The binder covered a stretch of β-sheet and its flanking loops on a WYL domain-containing protein from Eubacteriales, a surface where nonpolar side chains lay among polar ones.

Target sequence: MIDYVLRYSYKNKKPITLIYQKQLEVSQRRIKVIQLGDKMVQGYCYEKKAIRNFKTDHILAAFIPGLINTTYGKGDCNRPV

Starting minibinder: MSKKELMEELRRLADEMLEEAERSGRSPREKFPGNNLEAAIRTIVRSSSSPEEAIRLFRRFFELVLALQ

Here is the predicted structure of the unmutated complex.
Amino acid sequence: MIDYVLRYSYKNKKPITLIYQKQLEVSQRRIKVIQLGDKMVQGYCYEKKAIRNFKTDHILAAFIPGLINTTYGKGDCNRPV
Amino acid sequence: MSKKELMEELRRLADEMLEEAERSGRSPREKFPGNNLEAAIRTIVRSSSSPEEAIRLFRRFFELVLALQ
Repeated sequence: MIDYVLRYSYKNKKPITLIYQKQLEVSQRRIKVIQLGDKMVQGYCYEKKAIRNFKTDHILAAFIPGLINTTYGKGDCNRPV
Repeated sequence: MSKKELMEELRRLADEMLEEAERSGRSPREKFPGNNLEAAIRTIVRSSSSPEEAIRLFRRFFELVLALQ
């Protein structure tokens, strides 16, 4: 389902949150996807304030902000206050 | 320890951490929609040079996801 979140960011030009592994470090990254490749994702990284490449198979999880409790569904967007 | 054995160990650790998070009221099911821990385990094991590193990286991954709003 990581692929769905990446495509959402690419299609809608909206930021998403990744949990990303680089070498021996796991960190949260906020990115806006610019290009989707087979093994690499290019995106603007808000933490680095720069365009960066992300290895697709090093993305441990991905989330649309405000929809973390959803399963990519429409129903959880209606959550009552 | 083999990579297969380490993956099994991380699966056991994940079960323990999910149970602990549930006991502490952190609602882990809401933080792991689709519950795709297997891919994360596979990536961490592939890239780790020791079981201790894999465990540390997995614990960090799990806590980052639980901390998301």

Every structure and binding effect described here was computed, and none was measured.

At the start, the binder's second helix lay against target Leu60, Asp57 and Gln21, while its third helix crossed target Ile19, Phe63 and the run from Leu24 to Ser27. Each step applied one or two script-chosen swaps to the template, meaning the best design so far, and was judged against it. Swaps always refer to binder residues.

In step 1, Phe61Ser, predicted affinity declined sharply relative to the template. The phenylalanine, on the third helix, had rested on target Ile19 and Leu60, and with serine the binder could not be placed reliably. A small polar side chain probably left that nonpolar patch uncovered.

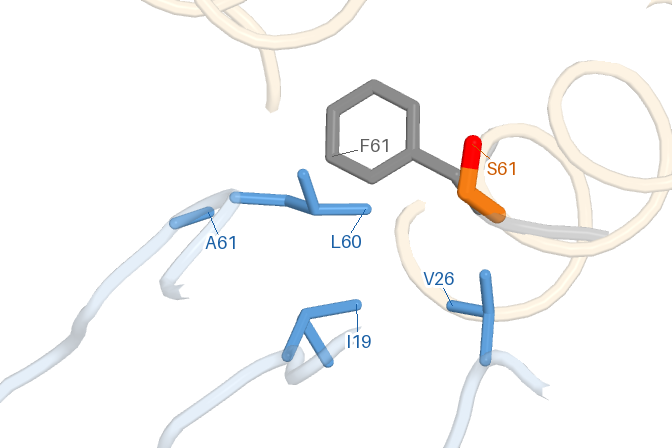
Phe61Ser laid onto the earlier pose near target Ile19, Val26, Leu60 and Ala61, with the old side chain gray, the new one orange and target residues blue. Throughout, dashed lines are the polar contacts of just the one model drawn; the discussion ignores those that don't recur across predictions.

When introduced in step 2, Leu57Met + Phe61Arg impaired predicted binding. The binder adopted another pose: position 57 left target Leu24, Glu25 and Val26 for Ile19, Leu60 and Ala61, while binder Arg61 moved to target Gln21 and Val26 and hydrogen-bonded to the Leu24 backbone. Methionine may have taken over a patch unsuited to a charge, though neither swap was tested alone.

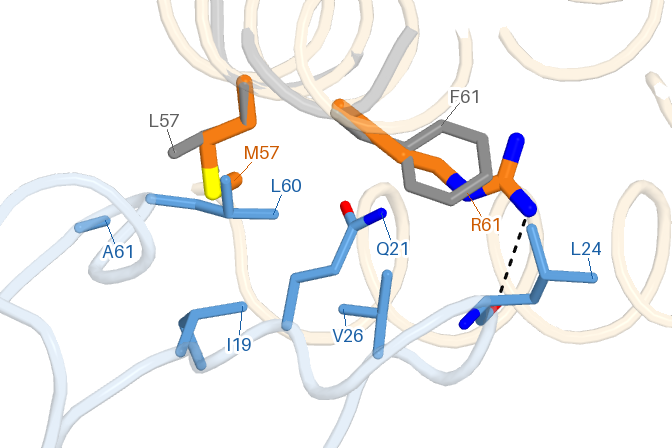
Leu57Met + Phe61Arg, with the old binder laid onto the new pose, near target Ile19, Gln21, Leu24, Val26 and Leu60.

The computed verdict on step 3, Asn36Met + Leu57Ala, was improved binding. On the second helix, Asn36 had lacked a steady partner, whereas methionine reached target Ala61 and Phe63. Alanine gave up the leucine's packing and only grazed target Gln21 and Val26. Nearby, binder Thr43 traded its hydrogen bond to target Asp57 for packing on His58, binder Ala40 left target Leu60, and the bond to target Gln21 passed from binder Ser47 to Ser48. The new nonpolar contact was a plausible cause, but the credit could not be divided. Both swaps entered the template.

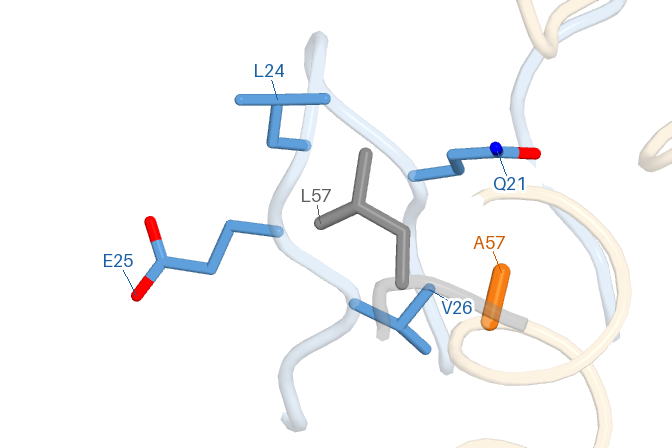
Leu57Ala beside target Gln21, Leu24, Glu25 and Val26.

With Glu53Tyr in step 4, the binder was predicted to hold the target far more loosely. Both side chains leaned on target Leu24 from the third helix, so the contacts did not explain the loss.

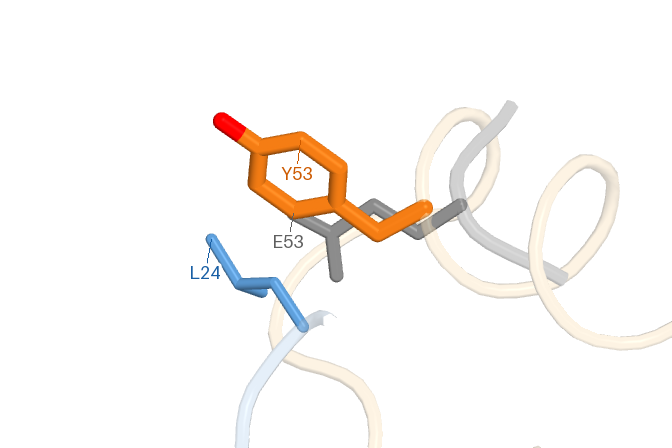
Glu53Tyr beside target Leu24.

In step 5, the modelled affinity of Arg42Leu + Ala57Asn fell far below the template's. Position 42, on the second helix, had no lasting target contact in either form, and the asparagine merely brushed target Gln21, Leu24 and Val26. The pose shifted, parting binder Thr43 from target His58 and breaking the bond from binder Ser48 to target Gln21. A polar amide without a good partner may have been costly, but an indirect effect from position 42 was also possible.

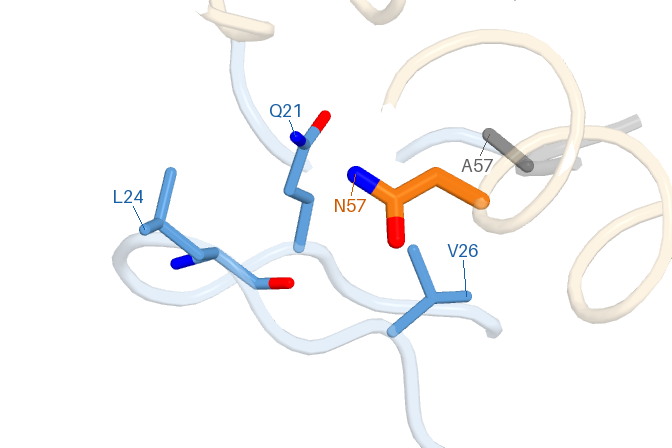
Ala57Asn near target Gln21, Leu24 and Val26.

Introducing Leu64Arg in step 6 severely impaired predicted binding. The leucine, on the third helix, had sat against target Ile19, Val26 and Ser27, and the variant had no dependable docking position. A long, charged side chain was probably a poor match for this largely nonpolar part of the sheet.

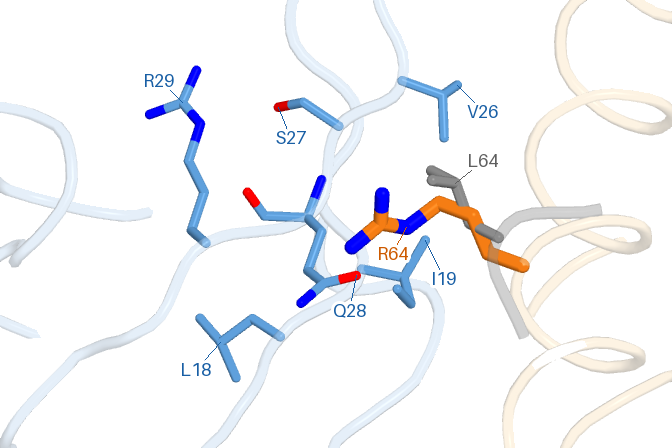
Leu64Arg laid onto the earlier pose near target Ile19, Val26, Ser27, Gln28 and Arg29.

For step 7, Ala39His, the predicted verdict was stronger binding. Alanine had made no steady contact from the second helix. Histidine reached target Ile2 and Leu60 and hydrogen-bonded to the Ile59 backbone. A ring able to both pack and bond apparently filled unused space, outweighing the loss of the bond between binder Ser48 and target Gln21. The swap was carried forward.

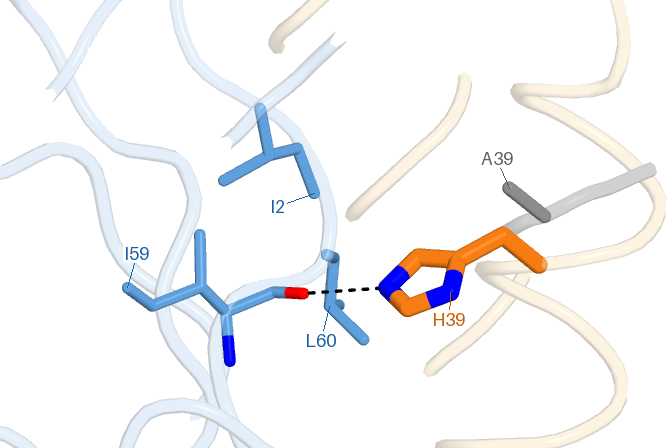
Ala39His with target Ile2, Ile59 and Leu60.

As for Leu68Met in step 8, the variant was expected to bind much like the template. This loop position near the binder's end kept target Phe63 and added Ile19 and Gln28. Binder Pro33 also met target Tyr72, and binder Ser48 regained its bond to target Gln21. The wider contact brought no clear benefit, so leucine stayed.

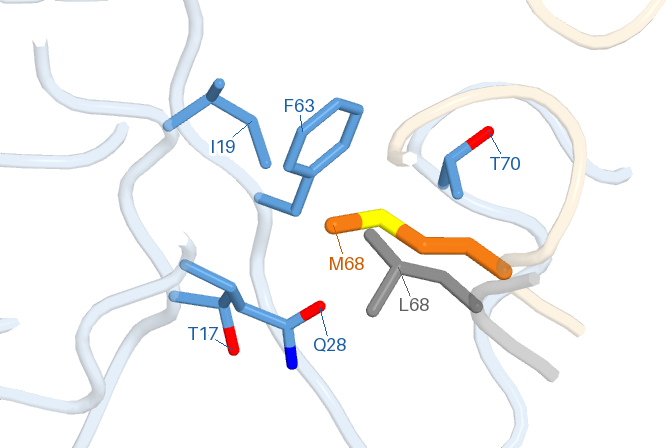
Leu68Met among target Thr17, Ile19, Gln28, Phe63 and Thr70.

In step 9, the computed affinity of Arg29Ile was on par with the template's. Neither side chain engaged the target steadily from this loop, which fitted the result, and arginine was retained.

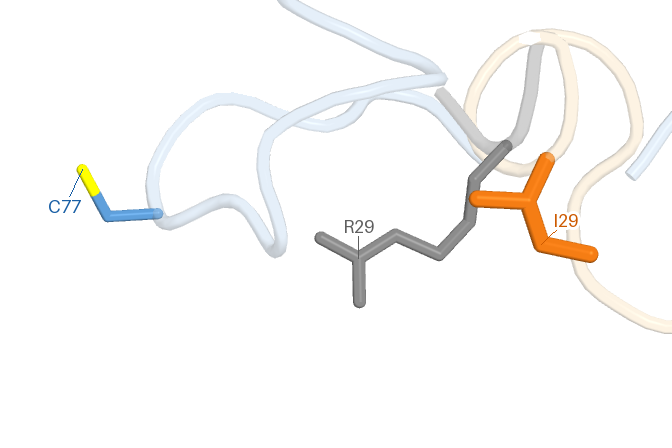
Arg29Ile shown with target Cys77.

When introduced in step 10, Ser47Asn improved predicted binding. Serine had only skimmed target Gln21 and His58 from the end of the second helix. Asparagine lay against target His58 and hydrogen-bonded to the Asp57 backbone, and the bond from binder Ser48 to target Gln21 returned. The longer amide seemed to have the reach this target loop required, and it joined the template.

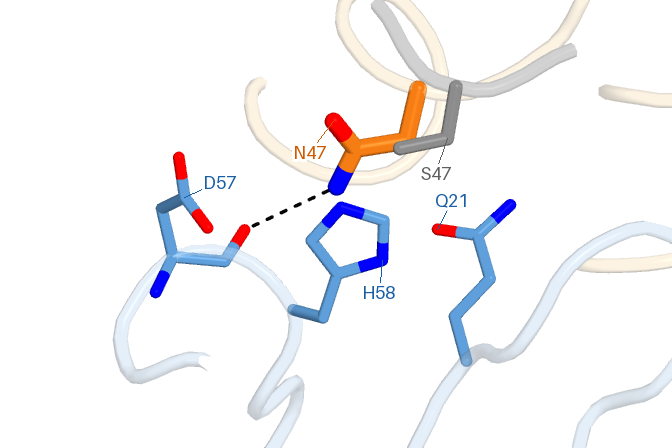
Ser47Asn with target Gln21, Asp57 and His58.

The modelled verdict on step 11, Ser48Leu, was essentially unchanged binding. This loop residue exchanged its hydrogen bond to target Gln21 for nonpolar contact with Leu24. The two may have been of similar worth, and serine stayed.

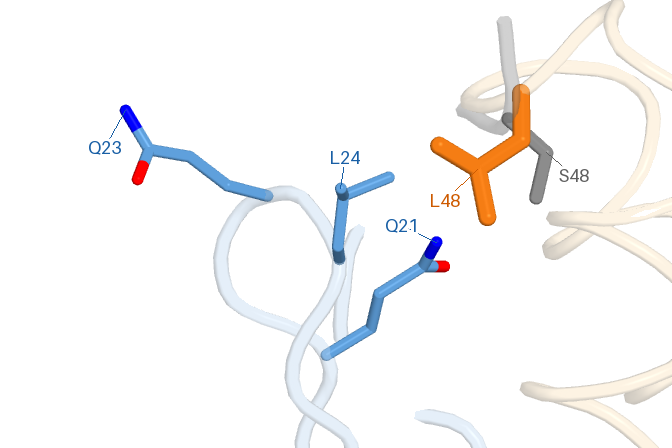
Ser48Leu near target Gln21, Gln23 and Leu24.

With Glu30Gln in step 12, the binder was predicted to hold about as tightly as the template. Either side chain rested on target Asn69 from a binder loop, suggesting that the charge mattered little there. The swap was not kept.

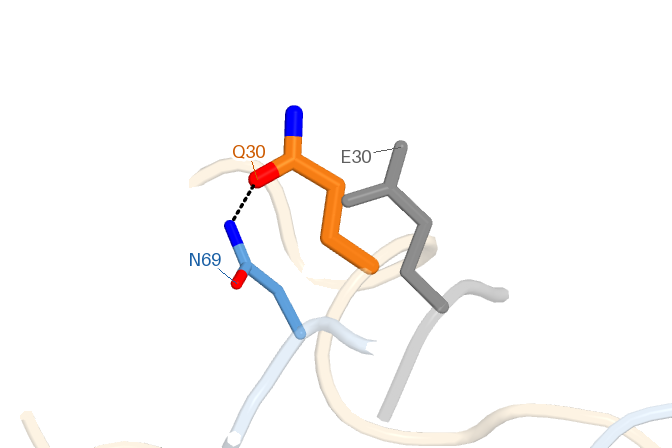
Glu30Gln beside target Asn69.

In step 13, the predicted affinity of Asn47Tyr + Glu53Ala declined steeply. The binder sat differently, with tyrosine on target Ile19 and Gln28 in place of the asparagine's contacts with Asp57 and His58, while alanine lost the glutamate's contact with target Leu24. The bulky ring may not have fitted the amide's niche, but position 53 had already proved sensitive, so either swap could have contributed.

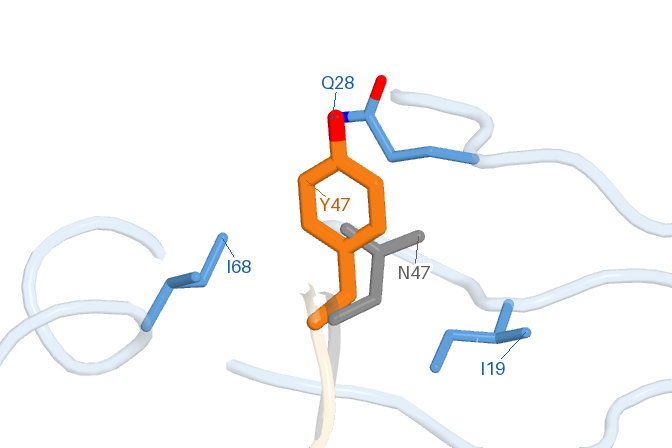
Asn47Tyr, with the old binder laid onto the new pose, near target Ile19, Gln28 and Ile68.

Introducing Phe61Val in step 14 impaired computed binding. Valine still touched target Ile19 and Leu60, although binder Leu68 lost target Ile68. Alongside the serine and arginine variants, this suggested that nonpolar character kept position 61 on its patch and that the larger ring covered it better.

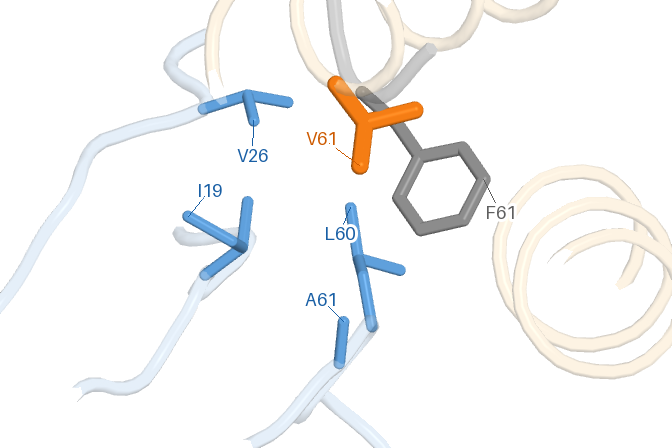
Phe61Val with target Ile19, Val26, Leu60 and Ala61.

The predicted verdict on step 15, Glu30His + Met36Trp, was reduced binding. Histidine kept only a glancing contact with target Asn69. Tryptophan stayed on target Phe63 but exchanged Ala61 for Met1. Its rigid ring may have fitted less well than flexible methionine, though the two swaps were not separated.

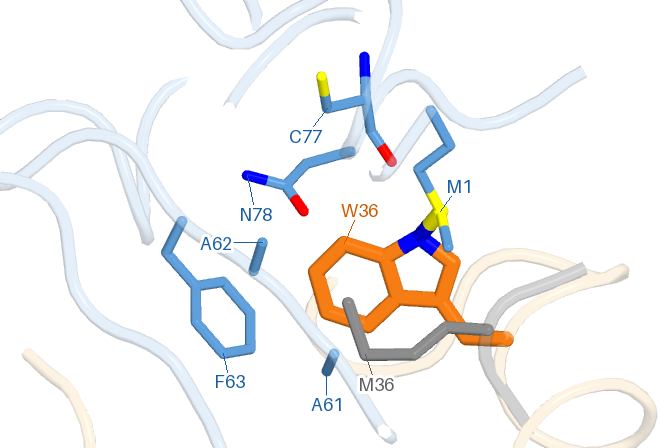
Met36Trp near target Met1, Ala61, Ala62 and Phe63.

As for Ile44Thr in step 16, the variant was expected to bind about as well as the template. Both residues met target Leu60 from the second helix, and threonine's branched shape and methyl group probably preserved enough of that contact. Isoleucine remained.

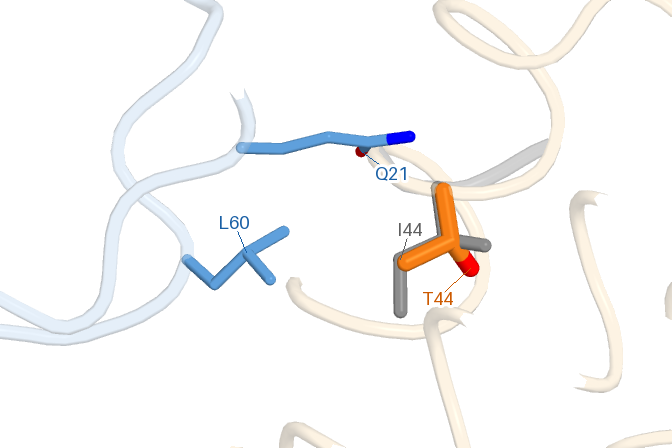
Ile44Thr beside target Gln21 and Leu60.

In step 17, the modelled affinity of Leu64Ile was level with the template's. Isoleucine kept target Ile19, Val26 and Ser27, while binder Met36 gained target Tyr72 and binder Val65 gained target Ile19. Unlike arginine, it conserved size and nonpolar character, which likely explained the tolerance. It was not adopted.

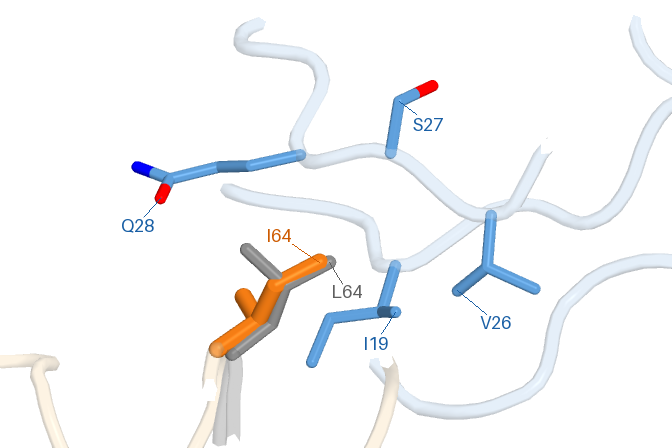
Leu64Ile with target Ile19, Val26, Ser27 and Gln28.

When introduced in step 18, Lys31Arg + Pro33Leu had no clear effect on predicted binding. Lysine had grazed target Phe63 and Ile68, and arginine grazed only Phe63. Proline's packing on target Tyr72 gave way to faint leucine contacts with Asn69, Tyr72 and Arg79. This binder loop appeared to contribute little, and the template stood.

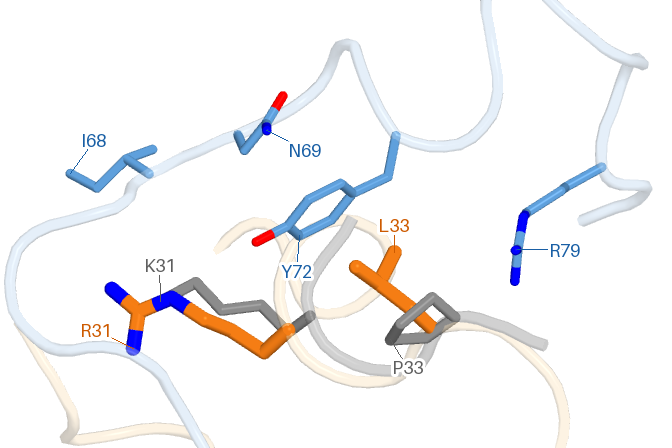
Lys31Arg + Pro33Leu near target Ile68, Asn69, Tyr72 and Arg79.

The computed verdict on step 19, Ile44Met + Arg60His, was weaker binding. Methionine kept the isoleucine's contact with target Leu60. Histidine, on the third helix, stayed against target Val26 and added a hydrogen bond to its backbone. These contacts explained neither the decline nor which swap caused it.

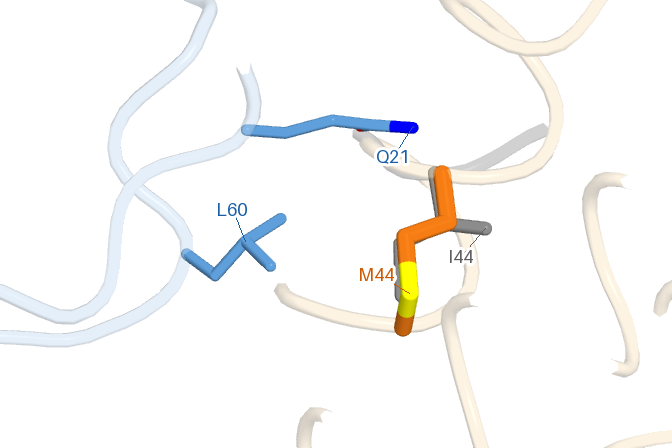
Ile44Met beside target Gln21 and Leu60.

The best design was the template left by step 10. It carried Asn36Met + Ala39His + Ser47Asn + Leu57Ala and was predicted to bind far better than the start, with a confidently modelled interface.

Final sequence: MSKKELMEELRRLADEMLEEAERSGRSPREKFPGNMLEHAIRTIVRNSSSPEEAIRAFRRFFELVLALQ

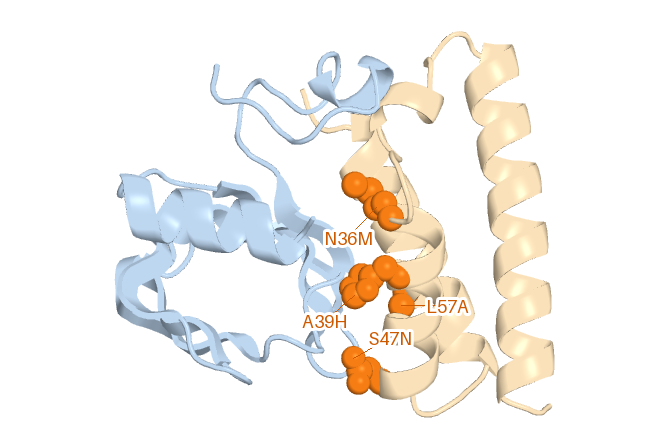
The whole final complex, with the target pale blue, the binder pale orange and the side chains that differ from the start as orange spheres.

Overall, the predictions favored nonpolar cover for target Ile19, Val26 and Leu60, supplied by phenylalanine at binder position 61 and leucine or isoleucine at 64. Along the second helix they favored side chains that both packed and bonded to the target's backbone: histidine at 39, bonding to Ile59, and asparagine at 47, bonding to Asp57. Methionine at 36, over target Ala61 and Phe63, was favored together with a small alanine at 57. Binder positions 29, 31, 33, 48 and 68 tolerated the swaps tried, as did 30 with glutamine and 44 with threonine.

The predictions disfavored a small side chain at binder position 61, arginine at 64 and tyrosine in place of Glu53. Arginine at 61, bulky aromatics at 36 or 47, Arg42Leu + Ala57Asn and Ile44Met + Arg60His also deserved caution, although that evidence came only from paired swaps. Extra contacts alone did not ensure better predicted binding. The gains came when the second helix found new partners while binder Phe61 and Leu64 stayed seated on the sheet.